Student: The target is a SPOR domain-containing protein from Comamonadaceae, possibly just one domain of it. Its site spans a helix, an adjoining loop and parts of nearby strands.

The target sequence is: MTSNANNHSIAIGKYLVSPFSRQLADGQYAASVSIRSGRGSASTDRVMRFKGSFFSENAAHLYAREQGLVWVSESRQPAASRMSLAC

The starting binder is an antibody Fv: VH: DVKLVESGGGLVKPGGSLKLSCAASGFTISSYYMSWVRQTPEKRLEWVAIIWALSGQKYYSDSVKGRFTISRDNAKNTLYLQMSSLKSEDTAMYYCTRIDIKPLENKIKIYWGQGTSVTVSS VL: DIQMTQSPASLSASVGETVTITCRASGNANDNVAWYQQKQGKSPQLLVYNADSLADGVPSRFSGSGSGTQYSLKINSLQPEDFGSYYCQHLTLDLSTFGGGTKLEIK

The two are predicted to dock like this:
Amino acid sequence: MTSNANNHSIAIGKYLVSPFSRQLADGQYAASVSIRSGRGSASTDRVMRFKGSFFSENAAHLYAREQGLVWVSESRQPAASRMSLAC
Amino acid sequence: DVKLVESGGGLVKPGGSLKLSCAASGFTISSYYMSWVRQTPEKRLEWVAIIWALSGQKYYSDSVKGRFTISRDNAKNTLYLQMSSLKSEDTAMYYCTRIDIKPLENKIKIYWGQGTSVTVSS
Amino acid sequence: DIQMTQSPASLSASVGETVTITCRASGNANDNVAWYQQKQGKSPQLLVYNADSLADGVPSRFSGSGSGTQYSLKINSLQPEDFGSYYCQHLTLDLSTFGGGTKLEIK
């Protein structure tokens, strides 16, 4: 099982958003995203694993990237409560 | 209030073209996953196409790939389905949908329009 | 593609009875299964998502269950307003398929 993140990662401010996919036993893909900030041993890494599956690896990567970007956007708001794309 | 209103359906000959519209009100269309689902005269439901929220990534069912194009006009807050090379099996009621996904809460809501009818007939 | 085989195609039951509608997926659906009710002349309405999560405003007599390739919608204590058609769906954001539907008639 392989994860491929390097061509889809995005740096935004102090954050590095790295989407991942994992092939499931049935050939579909699960999506997750790593959001890293900081340097060296002081870095932090938030991982979000998404329920559901995708038929293509590219769809899983794009979904993970999109959700990571949403998270970063909400984290930069001073008075933010978390806001979904639906709201 | 969330409202989805489809229009642009009608009678069209095989091989013809038709553009469906879905006017959205009560929300910003680019913030949500939007799709087209159709219902055949035999009452089967068939997914047609989806356009993703922010990115605008598009996916199509195999039955319409290469013939149909989903798109949106964010300034008009309107979703479109451009249909070309129409076949008799494309005869259906076409519904516009909004798919709400709250991934951290793992919650889904789906809103449906009332539909617009397309008949492909000689 | 994952095909959804829904059964039965039609079903007749009395008010107060409990009915179960099933969908078998051609491969693991990973709980990405939704259920819809469609009343005559209306668009479909979501009942259940993620196999077993009840949509907002749906009466608790409806419930979803299942995993892997087998999924069910159960309606306890049928009411007159429950007749209509029911559909399962394998729902992903890049491909989706529906079951063939079940017409539920109340005796």
């Amino acid at each position: 099982m392989t994860s491929n993140a390097n061509n889809h990662s995005i740096a935004i401010g102090k954050y590095l958003v790295s989407p991942f996919s994992r092939q499931l036993a049935d050939g579909q893909y699960a999506a997750s995203v790593s959001i890293r900030s900081g340097r060296g041993s002081a870095s932090t890494d938030r991982v979000m694993r998404f329920k559901g599956s995708f038929f293509s690896e590219n769809a899983a990567h794009l979904y993970a990237r999109e959700q990571g970007l949403v998270w970063v956007s909400e984290s930069r708001q001073p008075a933010a409560s978390r806001m979904s794309l639906a709201c | 209030d969330v409202k989805l209103v489809e229009s642009g359906g009608g009678l069209v000959k095989p091989g013809g073209s038709l553009k469906l519209s879905c006017a959205a009100s009560g929300f910003t269309i680019s913030s949500y996953y939007m799709s087209w689902v159709r219902q055949t005269p035999e009452k089967r439901l068939e997914w047609v196409a989806i356009i993703w929220a922010l990115s605008g990534q598009k996916y199509y069912s195999d039955s319409v790939k290469g013939r149909f194009t989903i798109s949106r006009d964010n300034a008009k807050n309107t979703l479109y389905l451009q249909m070309s090379s129409l076949k008799s099996e494309d005869t259906a009621m076409y519904y516009c949908t909004r798919i709400d996904i709250k991934p951290l809460e793992n919650k889904i809501k789906i809103y449906w329009g009332q539909g617009t009818s397309v008949t492909v007939s000689s | 593609d994952i095909q959804m085989t829904q059964s039965p195609a039609s079903l007749s039951a009395s008010v107060g009875e409990t009915v179960t509608i099933t969908c078998r997926a051609s491969g693991n659906a990973n709980d990405n299964v939704a259920w819809y009710q469609q009343k005559q002349g209306k668009s479909p309405q979501l009942l259940v998502y993620n196999a077993d999560s009840l949509a907002d405003g749906v009466p608790s007599r409806f419930s979803g269950s299942g995993s892997g390739t087998q999924y069910s919608l159960k309606i306890n204590s049928l009411q007159p307003e429950d007749f209509g058609s029911y559909y399962c769906q394998h729902l992903t954001l890049d491909l989706s398929t529906f079951g063939g539907g079940t017409k539920l008639e109340i005796k």

How should I read the trials?

Tutor: Every structure and outcome here is a computed prediction, unchecked by experiment. HC and LC mark the binder's heavy and light chains, each numbered sequentially. At the start, HC CDR2 lies against the target helix bearing Ala59, Leu62, Tyr63 and Glu66, while LC CDR3 meets the target loop from Ser53 to Ser56.

Student: With LC p.His90Thr and LC p.Asp94Ser, is the binder tighter or looser than at the start?

Tutor: Looser, by prediction, so the starting design stays. Both original residues rest against target Phe55, and LC Asp94 also hydrogen-bonds to the backbone of target Phe55 and Ser56. The variant cannot be placed reliably, and this trial cannot divide the blame.

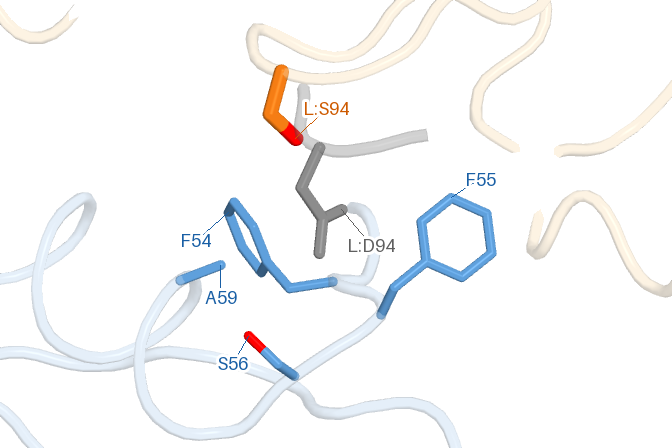
LC p.Asp94Ser beside target Phe54, Phe55, Ser56 and Ala59, with the old side chain gray, the new one orange and target residues blue. The close-ups each come from a single predicted structure, whose polar contacts are dashed; a bond that most other predictions lack is treated as absent in the text.

Student: Does LC p.Thr92Ser undermine what the starting design does well?

Tutor: No, it is predicted to build on it, giving the best design so far. Threonine leans on target Ser53 and Phe55, whereas serine hydrogen-bonds to the Ser53 backbone. Shedding the methyl group may let the hydroxyl turn toward the loop.

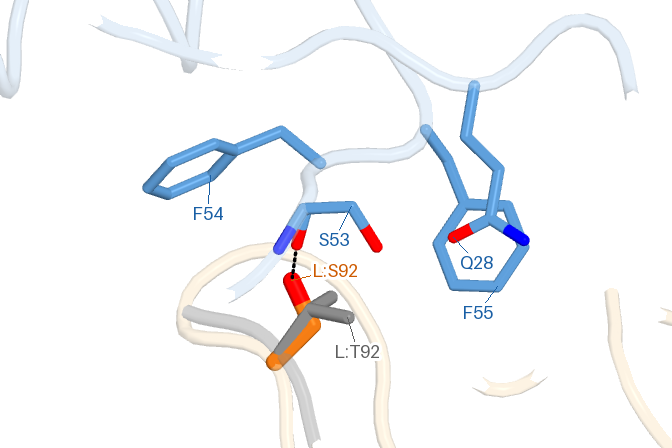
LC p.Thr92Ser among target Gln28, Ser53, Phe54 and Phe55.

Student: What does LC p.Asn32Tyr do to the strength of the complex?

Tutor: It weakens the modelled complex and is dropped. This CDR1 asparagine hydrogen-bonds to target Ser53 and the backbone of Gly52. Tyrosine still touches Gly52 but makes neither bond, probably because its ring holds the polar group too far out.

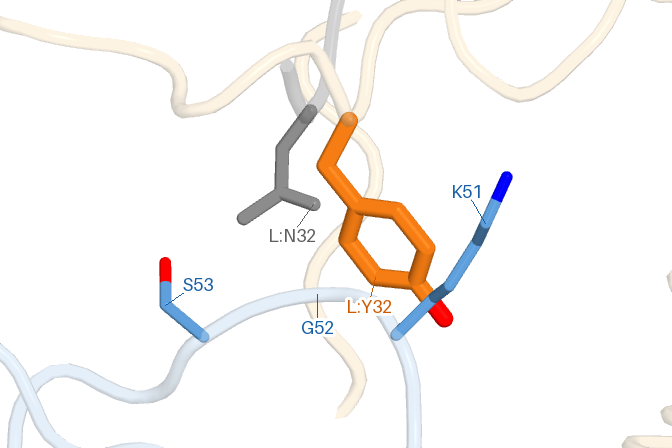
LC p.Asn32Tyr near target Lys51, Gly52 and Ser53.

Student: With HC p.Tyr59Met, would you call the binder stronger or weaker?

Tutor: Far weaker in the prediction, so tyrosine stays. Its ring, in CDR2, sits against target Ala59, and the methionine variant has no dependable placement. A flat ring may cover that small helix residue better than a flexible chain can.

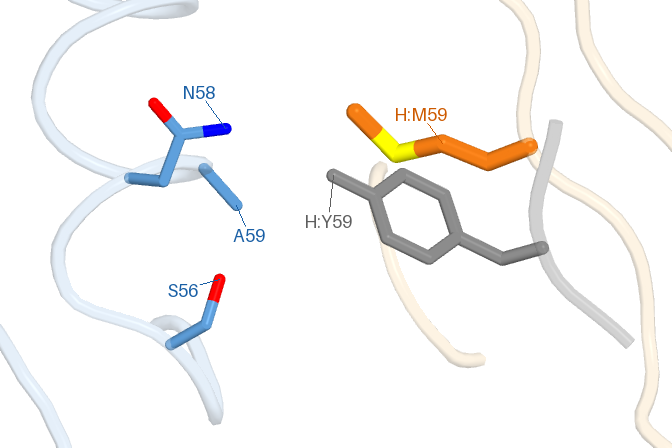
HC p.Tyr59Met beside target Ser56, Asn58 and Ala59.

Student: Is it true that HC p.Ala53Pro with LC p.Leu95Arg leaves binding unaffected?

Tutor: No, predicted binding rises, and both swaps carry forward. Proline grazes target Glu66, where alanine has no steady contact. Arginine lies against target Phe55 as leucine does, and LC Ser92 now meets that ring too. Proline might stiffen HC CDR2, and arginine can suit an aromatic face, but neither swap is isolated here.

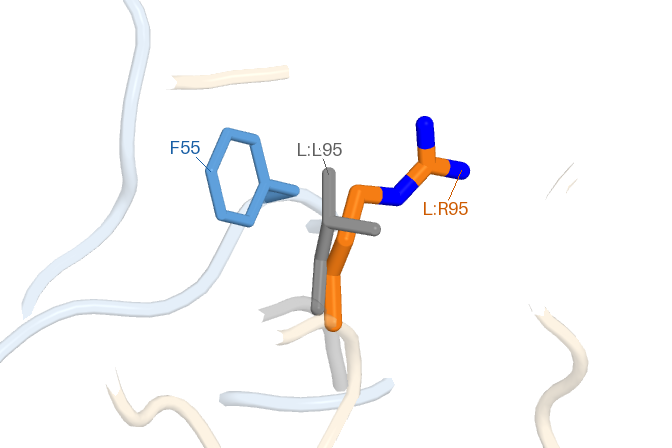
LC p.Leu95Arg next to target Phe55.

Student: Is binding better after HC p.Tyr33Phe and HC p.Ile101Leu, or not?

Tutor: It is predicted to be far worse, and neither is kept. HC Tyr33, in CDR1, touches target Tyr63 and hydrogen-bonds to Glu66, while HC Ile101, in CDR3, only brushes Tyr63. The variant's position is uncertain. Losing the hydroxyl is a plausible cause, though leucine may contribute.

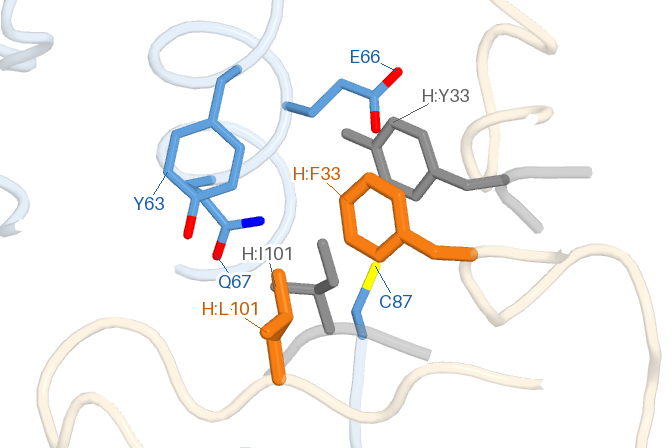
HC p.Tyr33Phe and HC p.Ile101Leu with target Tyr63, Glu66, Gln67 and Cys87.

Student: Relative to the best design so far, is HC p.Ser55Lys tighter or looser?

Tutor: Looser, as modelled, so serine stays. It hydrogen-bonds to target Glu66 through both backbone and side chain. Lysine loses those bonds and brings its positive charge near target Arg65, and HC Leu54 slips off Glu66. Repulsion and lost bonds seem to outweigh a new contact between HC Asn106 and target Lys51.

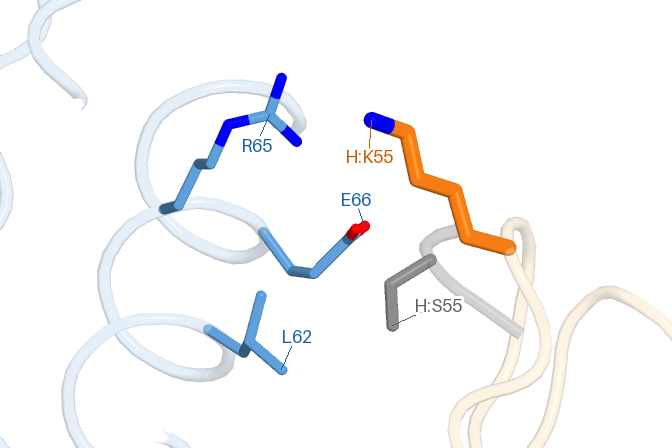
HC p.Ser55Lys beside target Leu62, Arg65 and Glu66.

Student: Does HC p.Asn106Ser undermine the best design so far?

Tutor: Yes, predicted binding falls, and the swap is dropped. This CDR3 asparagine only just reaches target Lys51, and serine makes no lasting contact. The shorter side chain probably cannot span the gap.

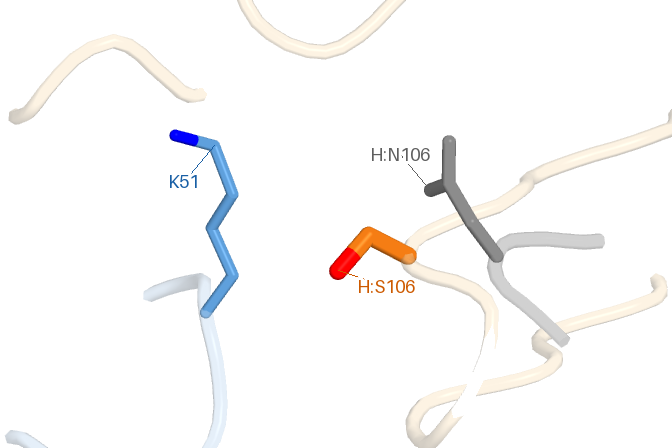
HC p.Asn106Ser with target Lys51.

Student: What does LC p.Asp94Ser alone do to the complex?

Tutor: It greatly weakens the predicted complex, so aspartate stays. Aspartate nestles against target Phe54, Phe55 and Ala59 while bonding to the backbone of Phe55 and Ser56. With serine, no reliable binding arrangement emerges. A carboxylate can accept bonds from successive backbone amides, a job one short hydroxyl is unlikely to manage.

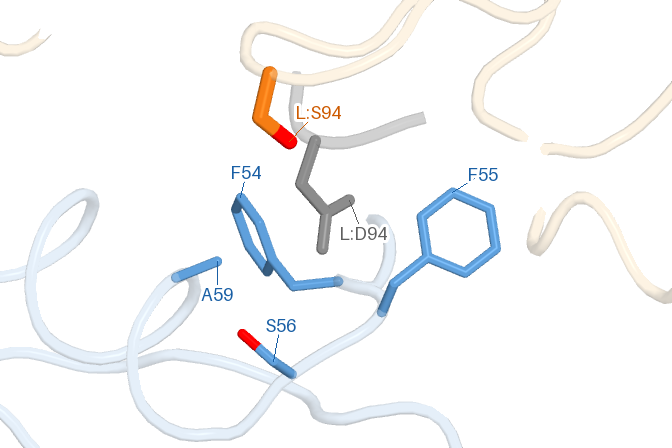
LC p.Asp94Ser among target Phe54, Phe55, Ser56 and Ala59.

Student: If LC p.Asn30Asp accompanies LC p.Asp94Ser, is the binder stronger or weaker?

Tutor: Far weaker than the best design so far, by prediction, and both are discarded. LC Asn30 hydrogen-bonds to target Asp26 and Ser53, so an aspartate there might be repelled by Asp26. But the variant cannot be placed with confidence, and losing LC Asp94 is enough by itself for a large drop.

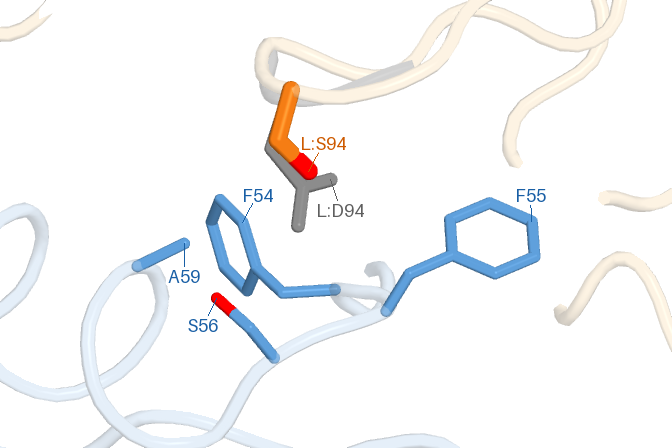
LC p.Asp94Ser near target Phe54, Phe55, Ser56 and Ala59, with the variant laid onto the earlier design's pose.

Student: Do HC p.Asn106Asp and LC p.Leu91Phe leave binding unaffected?

Tutor: No, computed binding rises, and both join the best design so far. Aspartate turns a glancing contact with target Lys51 into a salt bridge, although LC Asn30 lets go of target Ser53. Neither residue at LC position 91 steadily touches the target. The charge pair is the likelier explanation, but phenylalanine could help indirectly.

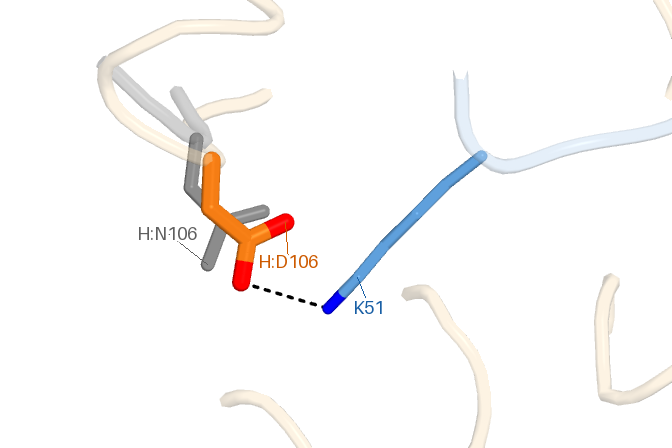
HC p.Asn106Asp with target Lys51.

Student: Is binding better after HC p.Asp106Pro, or not?

Tutor: It is expected to be far worse, so aspartate stays. Proline gives up the salt bridge to target Lys51. HC Leu104 gains contact with target Phe50, but HC Leu54 leaves target Glu66 and LC Ser92 loses its bond to target Ser53. Besides removing the charge, proline may bend CDR3 and shift the binder.

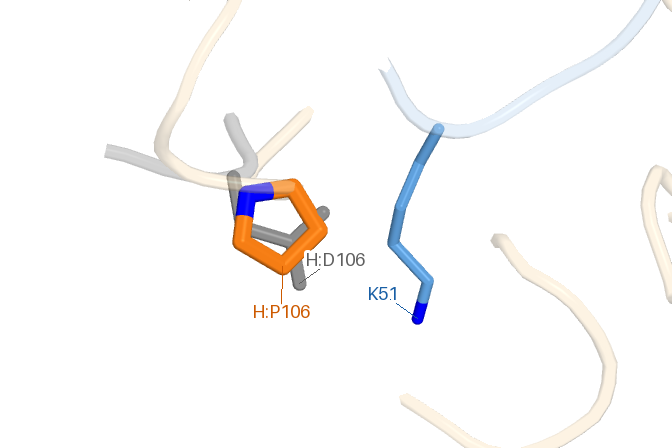
HC p.Asp106Pro with target Lys51.

Student: Is the HC p.Pro53Gly variant tighter or looser?

Tutor: Neither; predicted affinity is about the same, and proline is retained. Its light touch on target Glu66 disappears with glycine at no evident cost. That suggests neither this contact nor proline's rigidity matters much here.

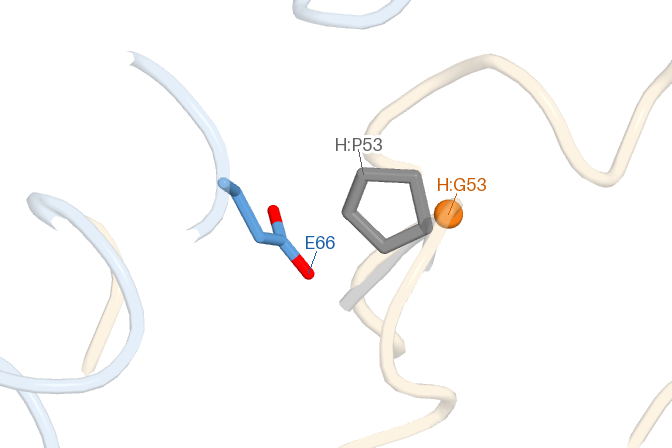
HC p.Pro53Gly with target Glu66.

Student: Do HC p.Ser55Arg and LC p.Asn50Gly undermine what the design does well?

Tutor: Yes, severely in the prediction, and neither is kept. Arginine trades serine's hydrogen bonds for a salt bridge to target Glu66 but, like lysine, sits near target Arg65. HC Tyr33 loses its bond to Glu66, HC Leu54 its contact there, and HC Pro103 its contact with target Gln67. Glycine removes a faint LC CDR2 contact with target Lys51. A long positive side chain again seems ill suited, though glycine may share the blame.

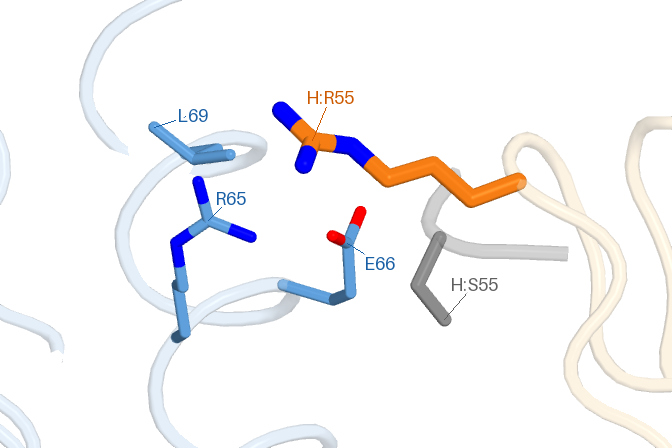
HC p.Ser55Arg beside target Arg65, Glu66 and Leu69.

Student: What do LC p.Ser92Thr and LC p.Leu93Val do to the strength of the complex?

Tutor: They sharply weaken it, as modelled, and both are dropped. LC Ser92 bonds to the target's Ser53 backbone and touches Phe55, while LC Leu93 lies against target Phe54 and Tyr63. The variant has no trustworthy placement. Threonine reverses an earlier gain, and valine may be too short to reach both rings.

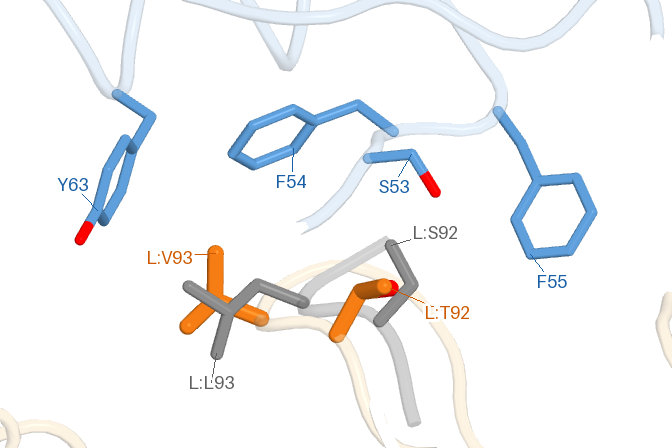
LC p.Ser92Thr and LC p.Leu93Val with target Ser53, Phe54, Phe55 and Tyr63.

Student: Would HC p.Trp52Phe make a stronger or weaker binder?

Tutor: Stronger, by prediction, and it becomes the best design so far. Tryptophan touches target Phe54, Ala59, Leu62 and Tyr63, while phenylalanine keeps only Ala59 and Leu62. However, HC Tyr59 gains a bond to the target's Ala59 backbone, HC Ile101 settles on target Tyr63, and LC Asp94 adds a bond to target Ser56. The smaller ring may let its neighbors seat better. In exchange, target Glu66 loses HC Leu54 and its bond to the HC Ser55 backbone, and LC Ile2 leaves target Phe55.

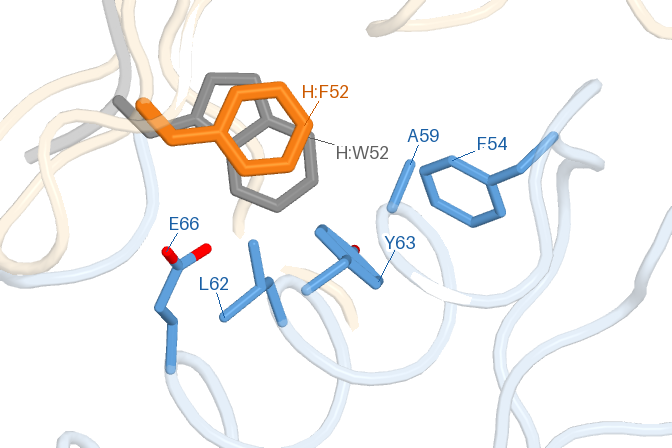
HC p.Trp52Phe among target Phe54, Ala59, Leu62, Tyr63 and Glu66.

Student: Is it true that HC p.Pro103Ile with LC p.Ser92Gln leaves binding unaffected?

Tutor: No, predicted binding drops, so neither carries forward. Isoleucine keeps proline's contacts with target Phe50 and Gln67. Glutamine bonds to target Gln28 and Ser53 and touches Phe54, but lacks serine's backbone bond and Phe55 contact. LC His90 also leaves Phe55, and HC Leu104 leaves target Met48. Either larger side chain might be displacing its neighbors.

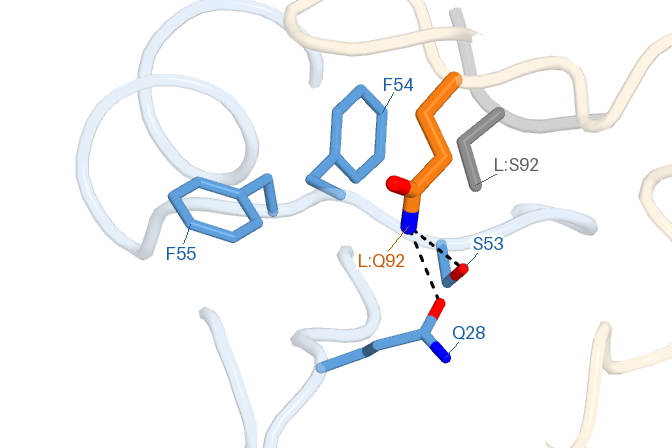
LC p.Ser92Gln among target Gln28, Ser53, Phe54 and Phe55.

Student: Is binding better after HC p.Phe52His, or not?

Tutor: It is computed to be far worse, so phenylalanine stays. Its ring covers target Ala59 and Leu62, whereas the histidine variant finds no convincing fit. A more polar ring probably suits this hydrophobic patch poorly.

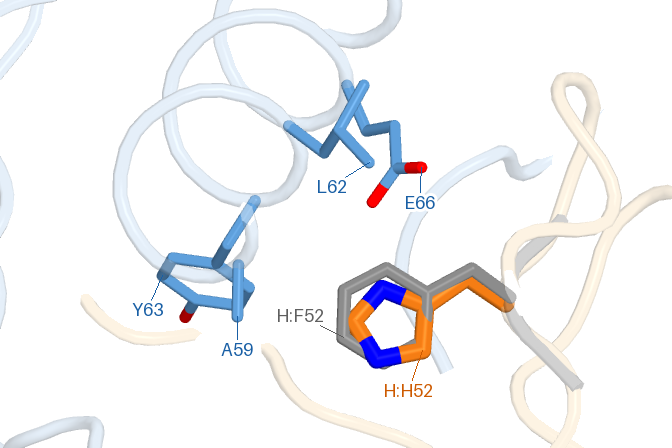
HC p.Phe52His near target Ala59, Leu62, Tyr63 and Glu66, with the variant laid onto the earlier design's pose.

Student: Which design is best overall?

Tutor: The one carrying HC p.Trp52Phe, p.Ala53Pro and p.Asn106Asp with LC p.Leu91Phe, p.Thr92Ser and p.Leu95Arg. It is predicted to bind far better than the start, with a confidently modelled interface.

Its sequence is: VH: DVKLVESGGGLVKPGGSLKLSCAASGFTISSYYMSWVRQTPEKRLEWVAIIFPLSGQKYYSDSVKGRFTISRDNAKNTLYLQMSSLKSEDTAMYYCTRIDIKPLEDKIKIYWGQGTSVTVSS VL: DIQMTQSPASLSASVGETVTITCRASGNANDNVAWYQQKQGKSPQLLVYNADSLADGVPSRFSGSGSGTQYSLKINSLQPEDFGSYYCQHFSLDRSTFGGGTKLEIK

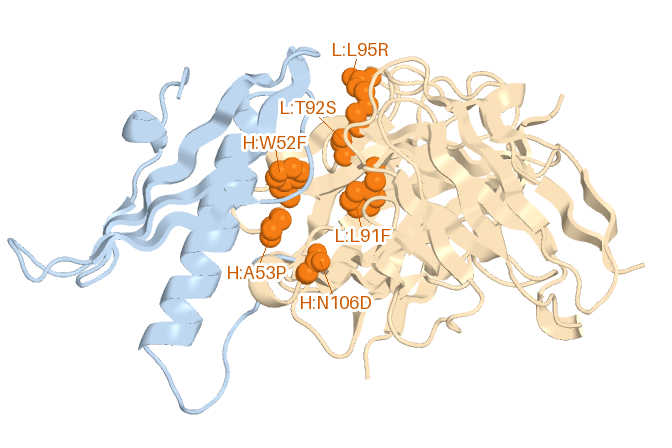
The whole final complex, with the target pale blue, the binder pale orange and side chains that differ from the start as orange spheres.

Student: What does this target want from a binder?

Tutor: Along the target loop, the predictions favor compact hydrogen-bonding side chains: LC Asp94 above all, with LC Ser92 and LC Asn32. Around them, LC His90 and LC Arg95 cover target Phe55, and LC Leu93 spans target Phe54 and Tyr63.

On the target helix, they favor aromatic rings: HC Phe52 over Ala59 and Leu62, HC Tyr59 at Ala59, and HC Tyr33 against Tyr63 with a bond to Glu66. Opposite target Lys51 they favor a negative charge, HC Asp106, although its gain comes in a paired swap. HC position 53 tolerates either proline or glycine.

They disfavor long positive side chains at HC position 55 near target Arg65, histidine at HC position 52, methionine at HC position 59, and serine or proline at HC position 106. They also disfavor swaps that give up hydrogen bonds to the target loop's backbone, even when new contacts appear in their place.